# Editing a minibinder against a Flavobacterium DUF4352 protein

The target is a DUF4352 domain-containing protein from Flavobacterium.

Target sequence: MKTILPYLVLMIVTIGQTDTLTTTRTYSFQNHSQLNTETIDYIQLVFKKGAIIKGKYYGNDDNIHFVADIKLKNTSQKDELSFTLHNYKFCDELSSPFKKIKCSKIENPPFEEAGEPTFSGDIIQDQIKLRRGFYYYQSRFDSMNFTLVKEE

Starting binder sequence: MRLVFEVPASDISDFFRHQISFYEKLQKALKGKVDVKEIGELFKKLAKEIAEKPGAEEIEVSGDKLSLRIYYKDGKLVLVAEVKD

Computed backbone of the complex, before any changes:
Amino acid sequence: MKTILPYLVLMIVTIGQTDTLTTTRTYSFQNHSQLNTETIDYIQLVFKKGAIIKGKYYGNDDNIHFVADIKLKNTSQKDELSFTLHNYKFCDELSSPFKKIKCSKIENPPFEEAGEPTFSGDIIQDQIKLRRGFYYYQSRFDSMNFTLVKEE
Amino acid sequence: MRLVFEVPASDISDFFRHQISFYEKLQKALKGKVDVKEIGELFKKLAKEIAEKPGAEEIEVSGDKLSLRIYYKDGKLVLVAEVKD
């Protein structure tokens, strides 16, 4: 008698999907350089089995809106985060992970290895505390404290 | 042809906070007039000169068809692009 088998198949399918579960966490940072409350940067990170597998940076400052891919420099260990940005796109409106926005790839971006901002810091519960440095001007950095605004 | 871009700033080294904005504006304005490769290379050279000369009042770099000049005046960082014939 195979009355239990349909039950097991349903449970097996459900269990199998947990190995593909991802959690997406979105963090925000208010840029205050111009007293403009509409200049918010976002970091969106995708976690799988506790590890960051990809991320995006959404930048809004100086009336320029961009999105870029996060390239991790090290596999995170004990909540460390270090990255650079790649594949920049300029966006026609406020860059946000919360709506579809038309963005265009930047041709030959000069901020690759030599001028590219670098980020290092820590993920601490619902915050990401980062220092943003600039390759050519290593004695200056920005302190940026991103706060979790959405988890899905 | 001569293009002028400016942003609020405190000194010339604020260039590094605005370099994405300057590059986007420059690339768009010079599309079809200057090879994007030259635009990128001059921008890198400008960035390097600013880093090496933090007390400079004005810095200029030149290439084949394009020259870039940057200076700080009256609370503004000003980038001037000049296209050679």
């Amino acid at each position: 008698m195979k009355t239990i088998l349909p039950y097991l198949v349903l449970m097996i399918v459900t269990i199998g999907q947990t190995d593909t579960l991802t959690t997406t966490r979105t963090y925000s940072f208010q840029n205050h350089s111009q007293l403009n409350t509409e200049t918010i940067d976002y970091i969106q990170l995708v976690f799988k089995k506790g590890a960051i597998i990809k991320g995006k940076y959404y930048g809004n400052d100086d009336n320029i809106h961009f999105v870029a891919d996060i390239k991790l420099k090290n596999t995170s260990q004990k909540d460390e985060l270090s990255f650079t940005l790649h594949n920049y796109k300029f966006c026609d409106e406020l860059s946000s992970p919360f709506k579809k926005i038309k963005c265009s790839k930047i041709e030959n971006p000069p901020f690759e290895e030599a001028g590219e901002p670098t980020f290092s810091g820590d993920i601490i519960q619902d915050q990401i505390k980062l220092r943003r440095g600039f390759y050519y001007y290593q004695s200056r950095f920005d302190s940026m404290n991103f706060t979790l605004v959405k988890e899905e | 042809m001569r293009l002028v871009f400016e942003v609020p700033a405190s000194d010339i080294s604020d260039f590094f906070r605005h370099q994405i904005s300057f590059y986007e504006k420059l690339q768009k304005a010079l599309k079809g007039k200057v090879d994007v490769k030259e635009i990128g290379e001059l921008f890198k050279k400008l960035a390097k000169e600013i880093a090496e000369k933090p007390g400079a009042e004005e810095i200029e770099v030149s290439g084949d068809k394009l020259s870039l000049r940057i200076y700080y005046k009256d609370g503004k960082l000003v980038l001037v692009a000049e296209v050679k014939d």

All structures here are computer models, and every effect on binding is predicted from them rather than measured.

## V7R

The binder's Val7, on the first strand, only grazes the target's Asp62. The V7R mutant is favored by the calculation and becomes the current lead. Arg7 lies against Asp62 and forms a salt bridge, probably because it has the reach and positive charge that valine lacks.

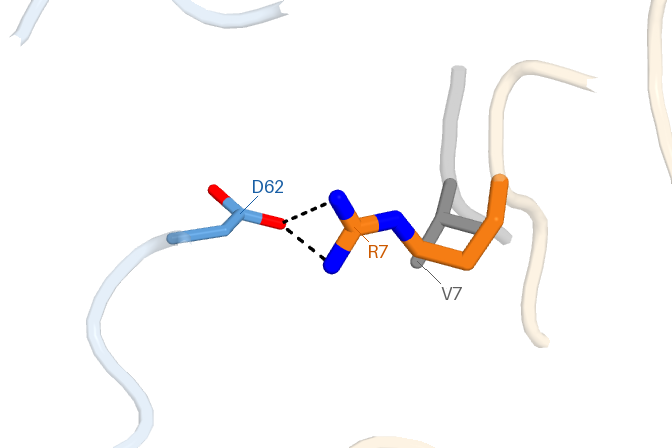
V7R beside target Asp62, with the old side chain gray, the new one orange and target residues blue. Dashes in these pictures mark polar contacts in a single prediction; the description keeps to bonds found in a majority of the models.

## R17Q

Arg17, in the binder's first helix, touches target Phe134 and forms a salt bridge with Asp142, but sits near the like charges of Arg132 and Arg140. The mutant ranks lower and is dropped. Glutamine keeps the Phe134 contact and hydrogen-bonds to Asp142, suggesting that the salt bridge is worth more than relief from repulsion.

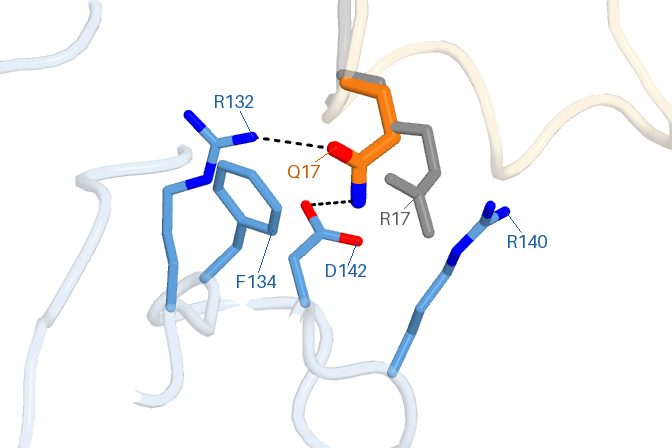
R17Q with target Arg132, Phe134, Arg140 and Asp142.

## D14N+Q19L

In the same helix, Asp14 pairs with the target's Arg140, and Gln19 rests against its Phe111. This mutant scores far below the current lead, which stays. It yields no reliable bound arrangement, so there are no new contacts to interpret, and neither edit can be singled out.

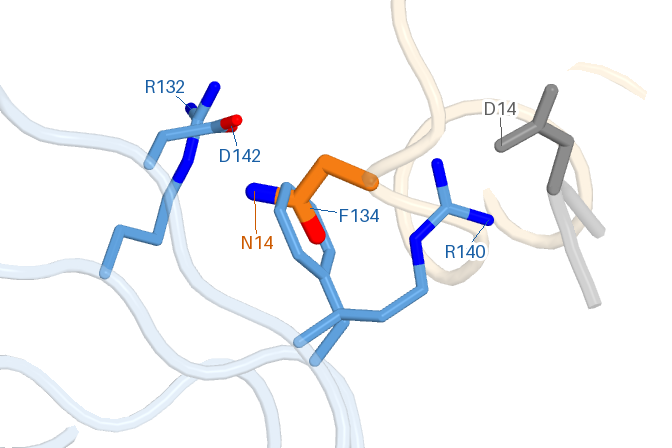
D14N laid onto the earlier design's pose, with target Arg132, Phe134, Arg140 and Asp142.

## I20T

The binder's Ile20 sits in a hydrophobic pocket of target Ile64, Phe66, Tyr88, Phe90 and Phe111. The edit is predicted to be harmful and is not kept. Threonine reaches only Phe66 and Phe90. It is branched like isoleucine, but probably too small and polar for this space.

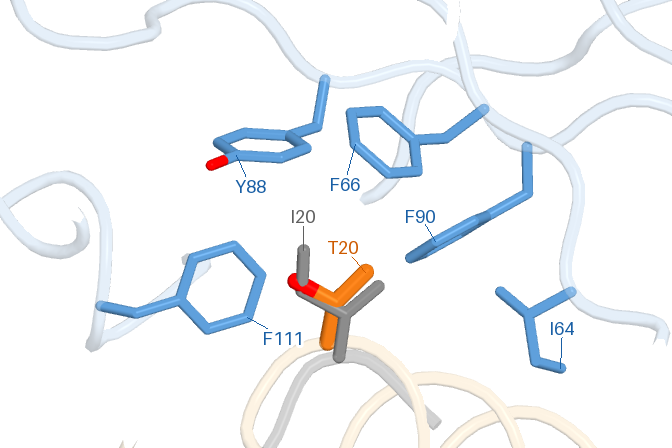
I20T among target Ile64, Phe66, Tyr88, Phe90 and Phe111.

## S21R

Next along the binder helix, Ser21 touches target Ile64. The calculation disfavors arginine here, so serine stays. Arg21 retains that contact and adds a hydrogen bond to the backbone of target Asp62, so the contacts do not explain the result.

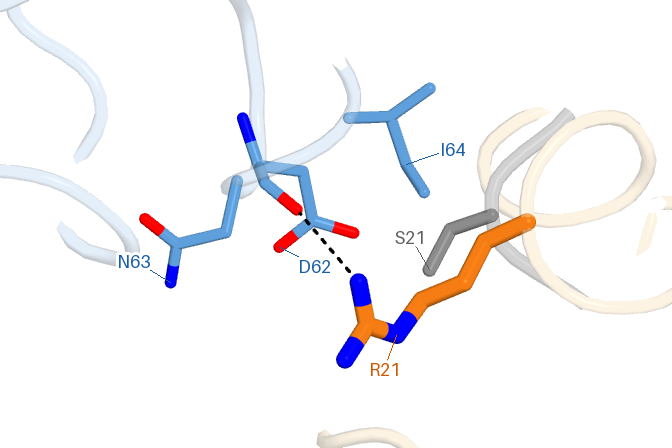
S21R near target Asp62, Asn63 and Ile64.

## I20P+E41D+K44E

Ile20 occupies the target's pocket. On the binder's second helix, Glu41 lies near the like-charged target Glu113, while Lys44 forms a salt bridge with it and touches Pro110. The mutant ranks lower and is set aside.

The binder shifts position. Pro20 meets only target Phe90 and Phe111, Asp41 has no lasting partner, and Glu44 hydrogen-bonds to target Tyr136. A helix strained by proline, an emptier pocket or the lost salt bridge could each contribute.

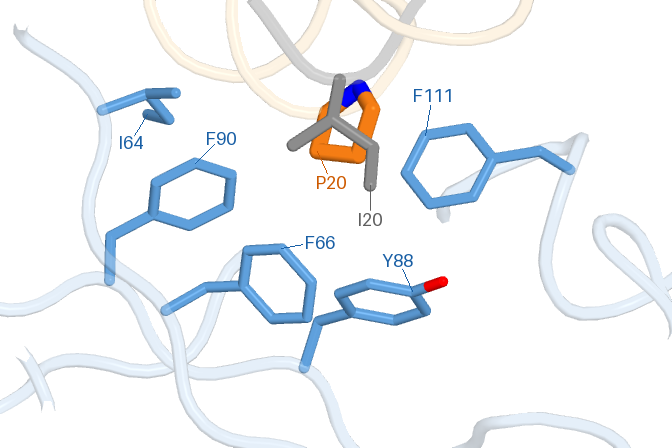
I20P with target Ile64, Phe66, Tyr88, Phe90 and Phe111.

## D14S+E24D

The binder's Asp14 pairs with target Arg140, and Glu24, further along the first helix, leans on target Phe90. Together the edits score below the current lead and are discarded. Ser14 only brushes Arg140, while Asp24 still meets Phe90. The missing salt bridge or aspartate's poorer fit to helices might be responsible.

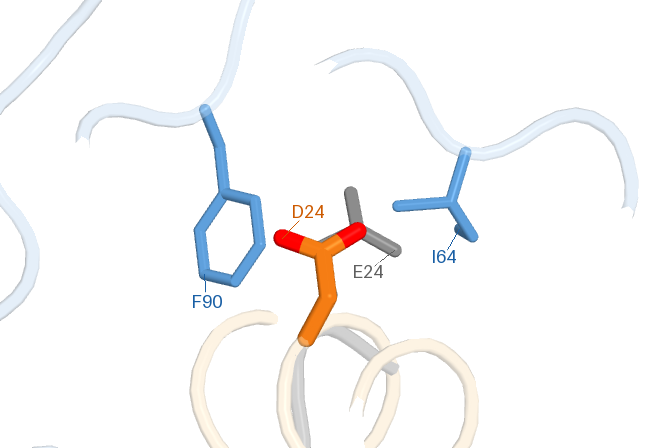
E24D, from D14S+E24D, beside target Ile64 and Phe90.

## P8V+E24D

Pro8, on the binder's first strand, has no consistent partner, while Glu24 touches target Phe90. This pair is disfavored, leaving the current lead in place. Val8 meets target Gln34 and Asp24 adds target Ile64, though binder Tyr23 loses target Pro109. Both Asp24 mutants fare worse, hinting that a short acid suits this hydrophobic surface poorly, but neither isolates the edit.

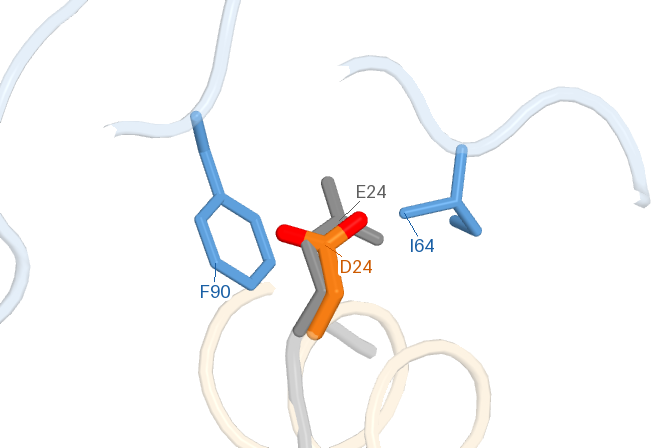
E24D, from P8V+E24D, beside target Ile64 and Phe90.

## E24Y

The binder's Glu24 places a charged side chain against target Phe90. With tyrosine, the mutant ranks far higher and becomes the current lead. Tyr24 covers both Phe90 and Ile64 of the target, and binder His18 and Gln19 gain hydrogen bonds to target Asp61 and the Gly115 backbone, respectively. A broad ring probably buries this nonpolar patch better than either acid.

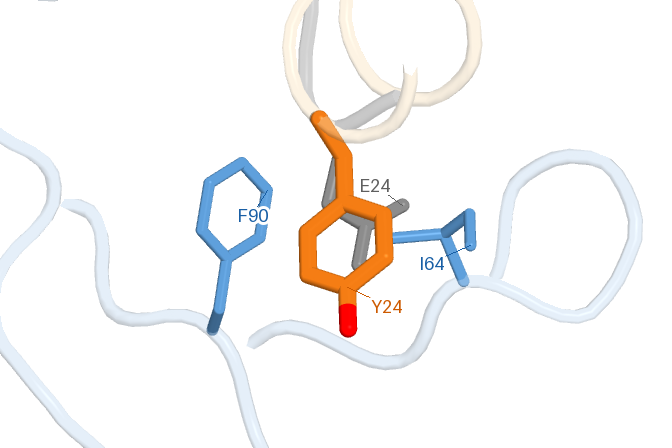
E24Y against target Ile64 and Phe90.

## D11N+K37S

Asp11, in a binder loop, forms a salt bridge with target Arg140, and the backbone of Lys37, in the second helix, hydrogen-bonds to target Asn108. The combination is predicted to be harmful and goes no further. Asn11 hydrogen-bonds to target Tyr137 instead, and Ser37 hardly reaches Asn108. Either lost interaction could matter.

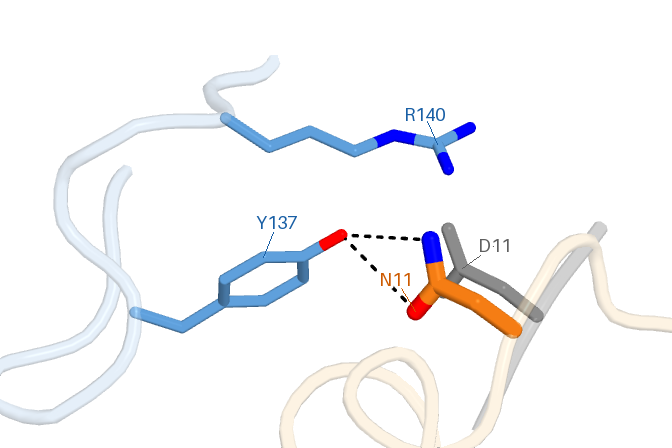
D11N with target Tyr137 and Arg140.

## I20M

In the current lead, Ile20 contacts target Phe66, Tyr88, Phe90 and Phe111, and also touches Asp61, to which its backbone hydrogen-bonds. Methionine scores far below it and is rejected. Met20 keeps the aromatic neighbors but loses Asp61, as do binder His18 and Ser21. Hydrophobicity alone seems insufficient: isoleucine's compact shape may seat the helix better.

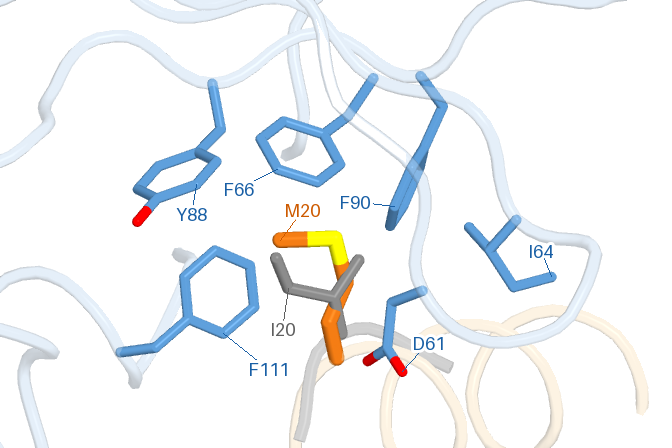
I20M among target Asp61, Ile64, Phe66, Tyr88, Phe90 and Phe111.

## D14E+Y23F

The binder's Asp14 now only skims target Arg140. Tyr23, on the same helix, lies against target Ile106, Pro110 and Phe111 and hydrogen-bonds to the backbone of Glu107 and Asn108. The calculation favors this mutant, making it the current lead.

Glu14 has no persistent contact, and Phe23 keeps the nonpolar contacts without the hydrogen bonds. Those bonds appear dispensable, but the contacts do not explain the gain or assign it to either edit.

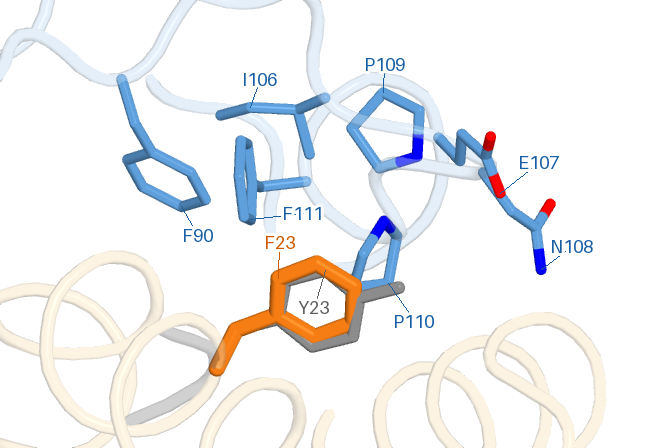
Y23F with target Phe90 and the stretch Ile106 to Phe111.

## A51G

Ala51, in the binder's second helix, rests against target Tyr136. The mutant ranks lower, so alanine remains. Gly51 scarcely meets the ring. Removing the methyl group probably costs both a small hydrophobic contact and some helix stability.

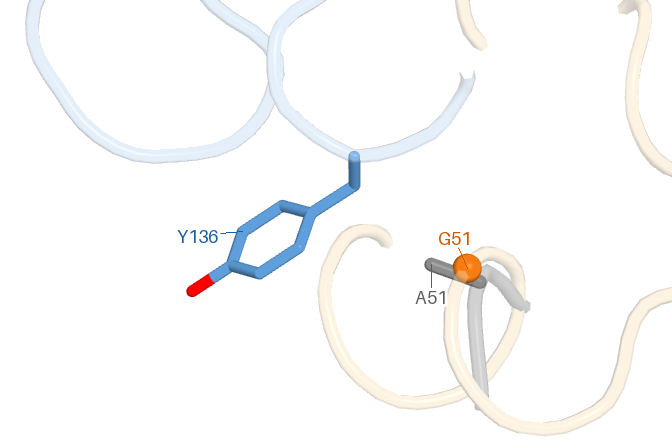
A51G beside target Tyr136.

## P8Q+I20F+A47M

Binder Pro8 now touches target Leu35, Ile20 fills the aromatic pocket, and Ala47, in the second helix, meets target Ala114. The mutant is strongly disfavored and is not carried forward.

Gln8 has no regular partner, while Met47 adds target Pro110 and Gly115. Phe20 loses target Phe90, and neighboring binder Ser21 loses target Asp61. A bulky ring may fit the pocket badly, although the other edits could share the blame.

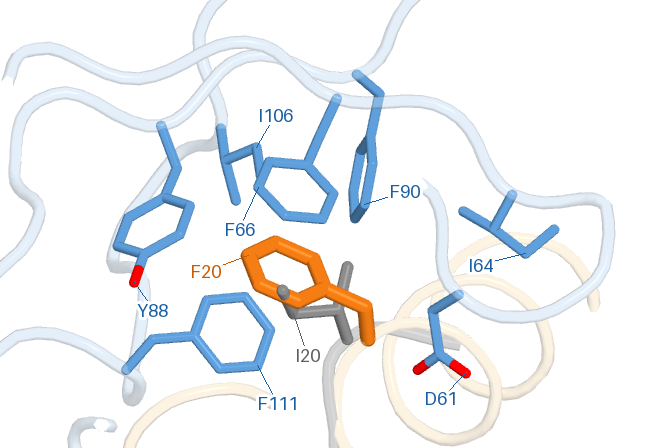
I20F among target Asp61, Ile64, Phe66, Tyr88, Phe90, Ile106 and Phe111.

## D11P+Y24P

The binder's Asp11 pairs with target Arg140, while Tyr24 covers target Ile64 and Phe90. These edits score far below the current lead and are abandoned. The binder moves, Pro11 makes no lasting contact, and Pro24 only grazes target Ile106. Losing the salt bridge and the ring probably hurts, and proline may also distort the helix.

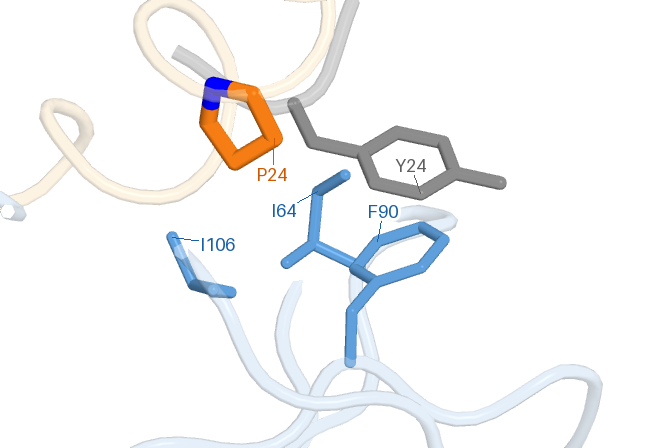
Y24P with target Ile64, Phe90 and Ile106.

## S13L+F23Y+Q27Y

Along the binder's first helix, Ser13 touches and hydrogen-bonds to target Tyr137, Phe23 lies against target Ile106, Pro110 and Phe111, and Gln27 brushes target Phe90. The combination is predicted to be helpful and becomes the current lead.

Leu13 keeps a nonpolar contact with Tyr137. Tyr23 adds target Pro109 without regaining its hydrogen bonds, and Tyr27 and Tyr24 both reach Ile106. Broader hydrophobic coverage is a plausible reason, though no edit is isolated.

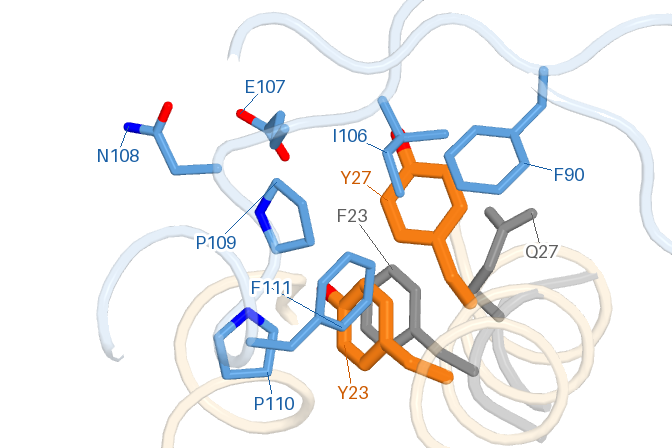
F23Y and Q27Y with target Phe90 and the stretch Ile106 to Phe111.

## The final design

The best design overall carries V7R+S13L+D14E+E24Y+Q27Y, with position 23 back at its original tyrosine. It ranks far higher than the start, and its interface is predicted with confidence.

Final binder sequence: MRLVFERPASDILEFFRHQISFYYKLYKALKGKVDVKEIGELFKKLAKEIAEKPGAEEIEVSGDKLSLRIYYKDGKLVLVAEVKD

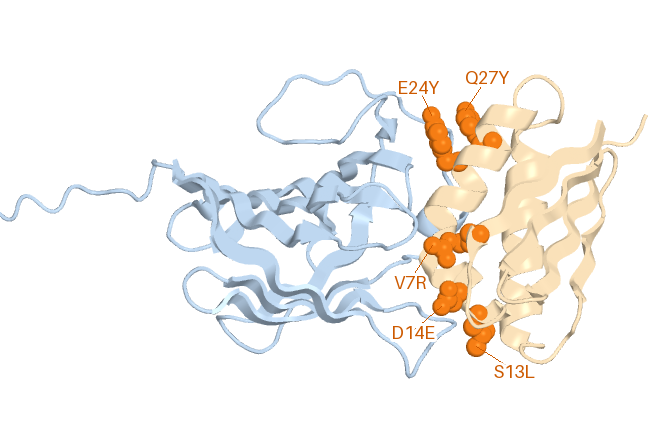
The final complex, with the target pale blue, the binder pale orange and side chains that differ from the start as orange spheres.

## What this target wants

The predictions favor a first helix that covers the target's hydrophobic surface with well-fitted side chains. Binder position 20 prefers isoleucine in the pocket of target Phe66, Tyr88, Phe90 and Phe111. Position 24 favors tyrosine over target Ile64 and Phe90, the only large gain from a single edit. An aromatic ring at 23, either tyrosine or phenylalanine, lies over target Ile106, Pro110 and Phe111. Tyr27 and Leu13 extend this coverage, although their support comes only from a combined mutant.

Around that core, the calculation favors binder Arg7 opposite target Asp62, Arg17 opposite Asp142, and alanine over glycine at 51 against Tyr136. Binder Phe16 against target Phe134 and Tyr136, and Phe43 against Pro110, also contribute contacts but are untested. So is the individual value of the salt bridge from binder Lys44 to target Glu113.

The predictions argue against threonine or methionine at binder position 20 and arginine at 21. Less directly, they discourage phenylalanine at 20, aspartate at 24 and proline at either. Added contacts alone do not ensure a better predicted binder: shape and charge need to match the local surface.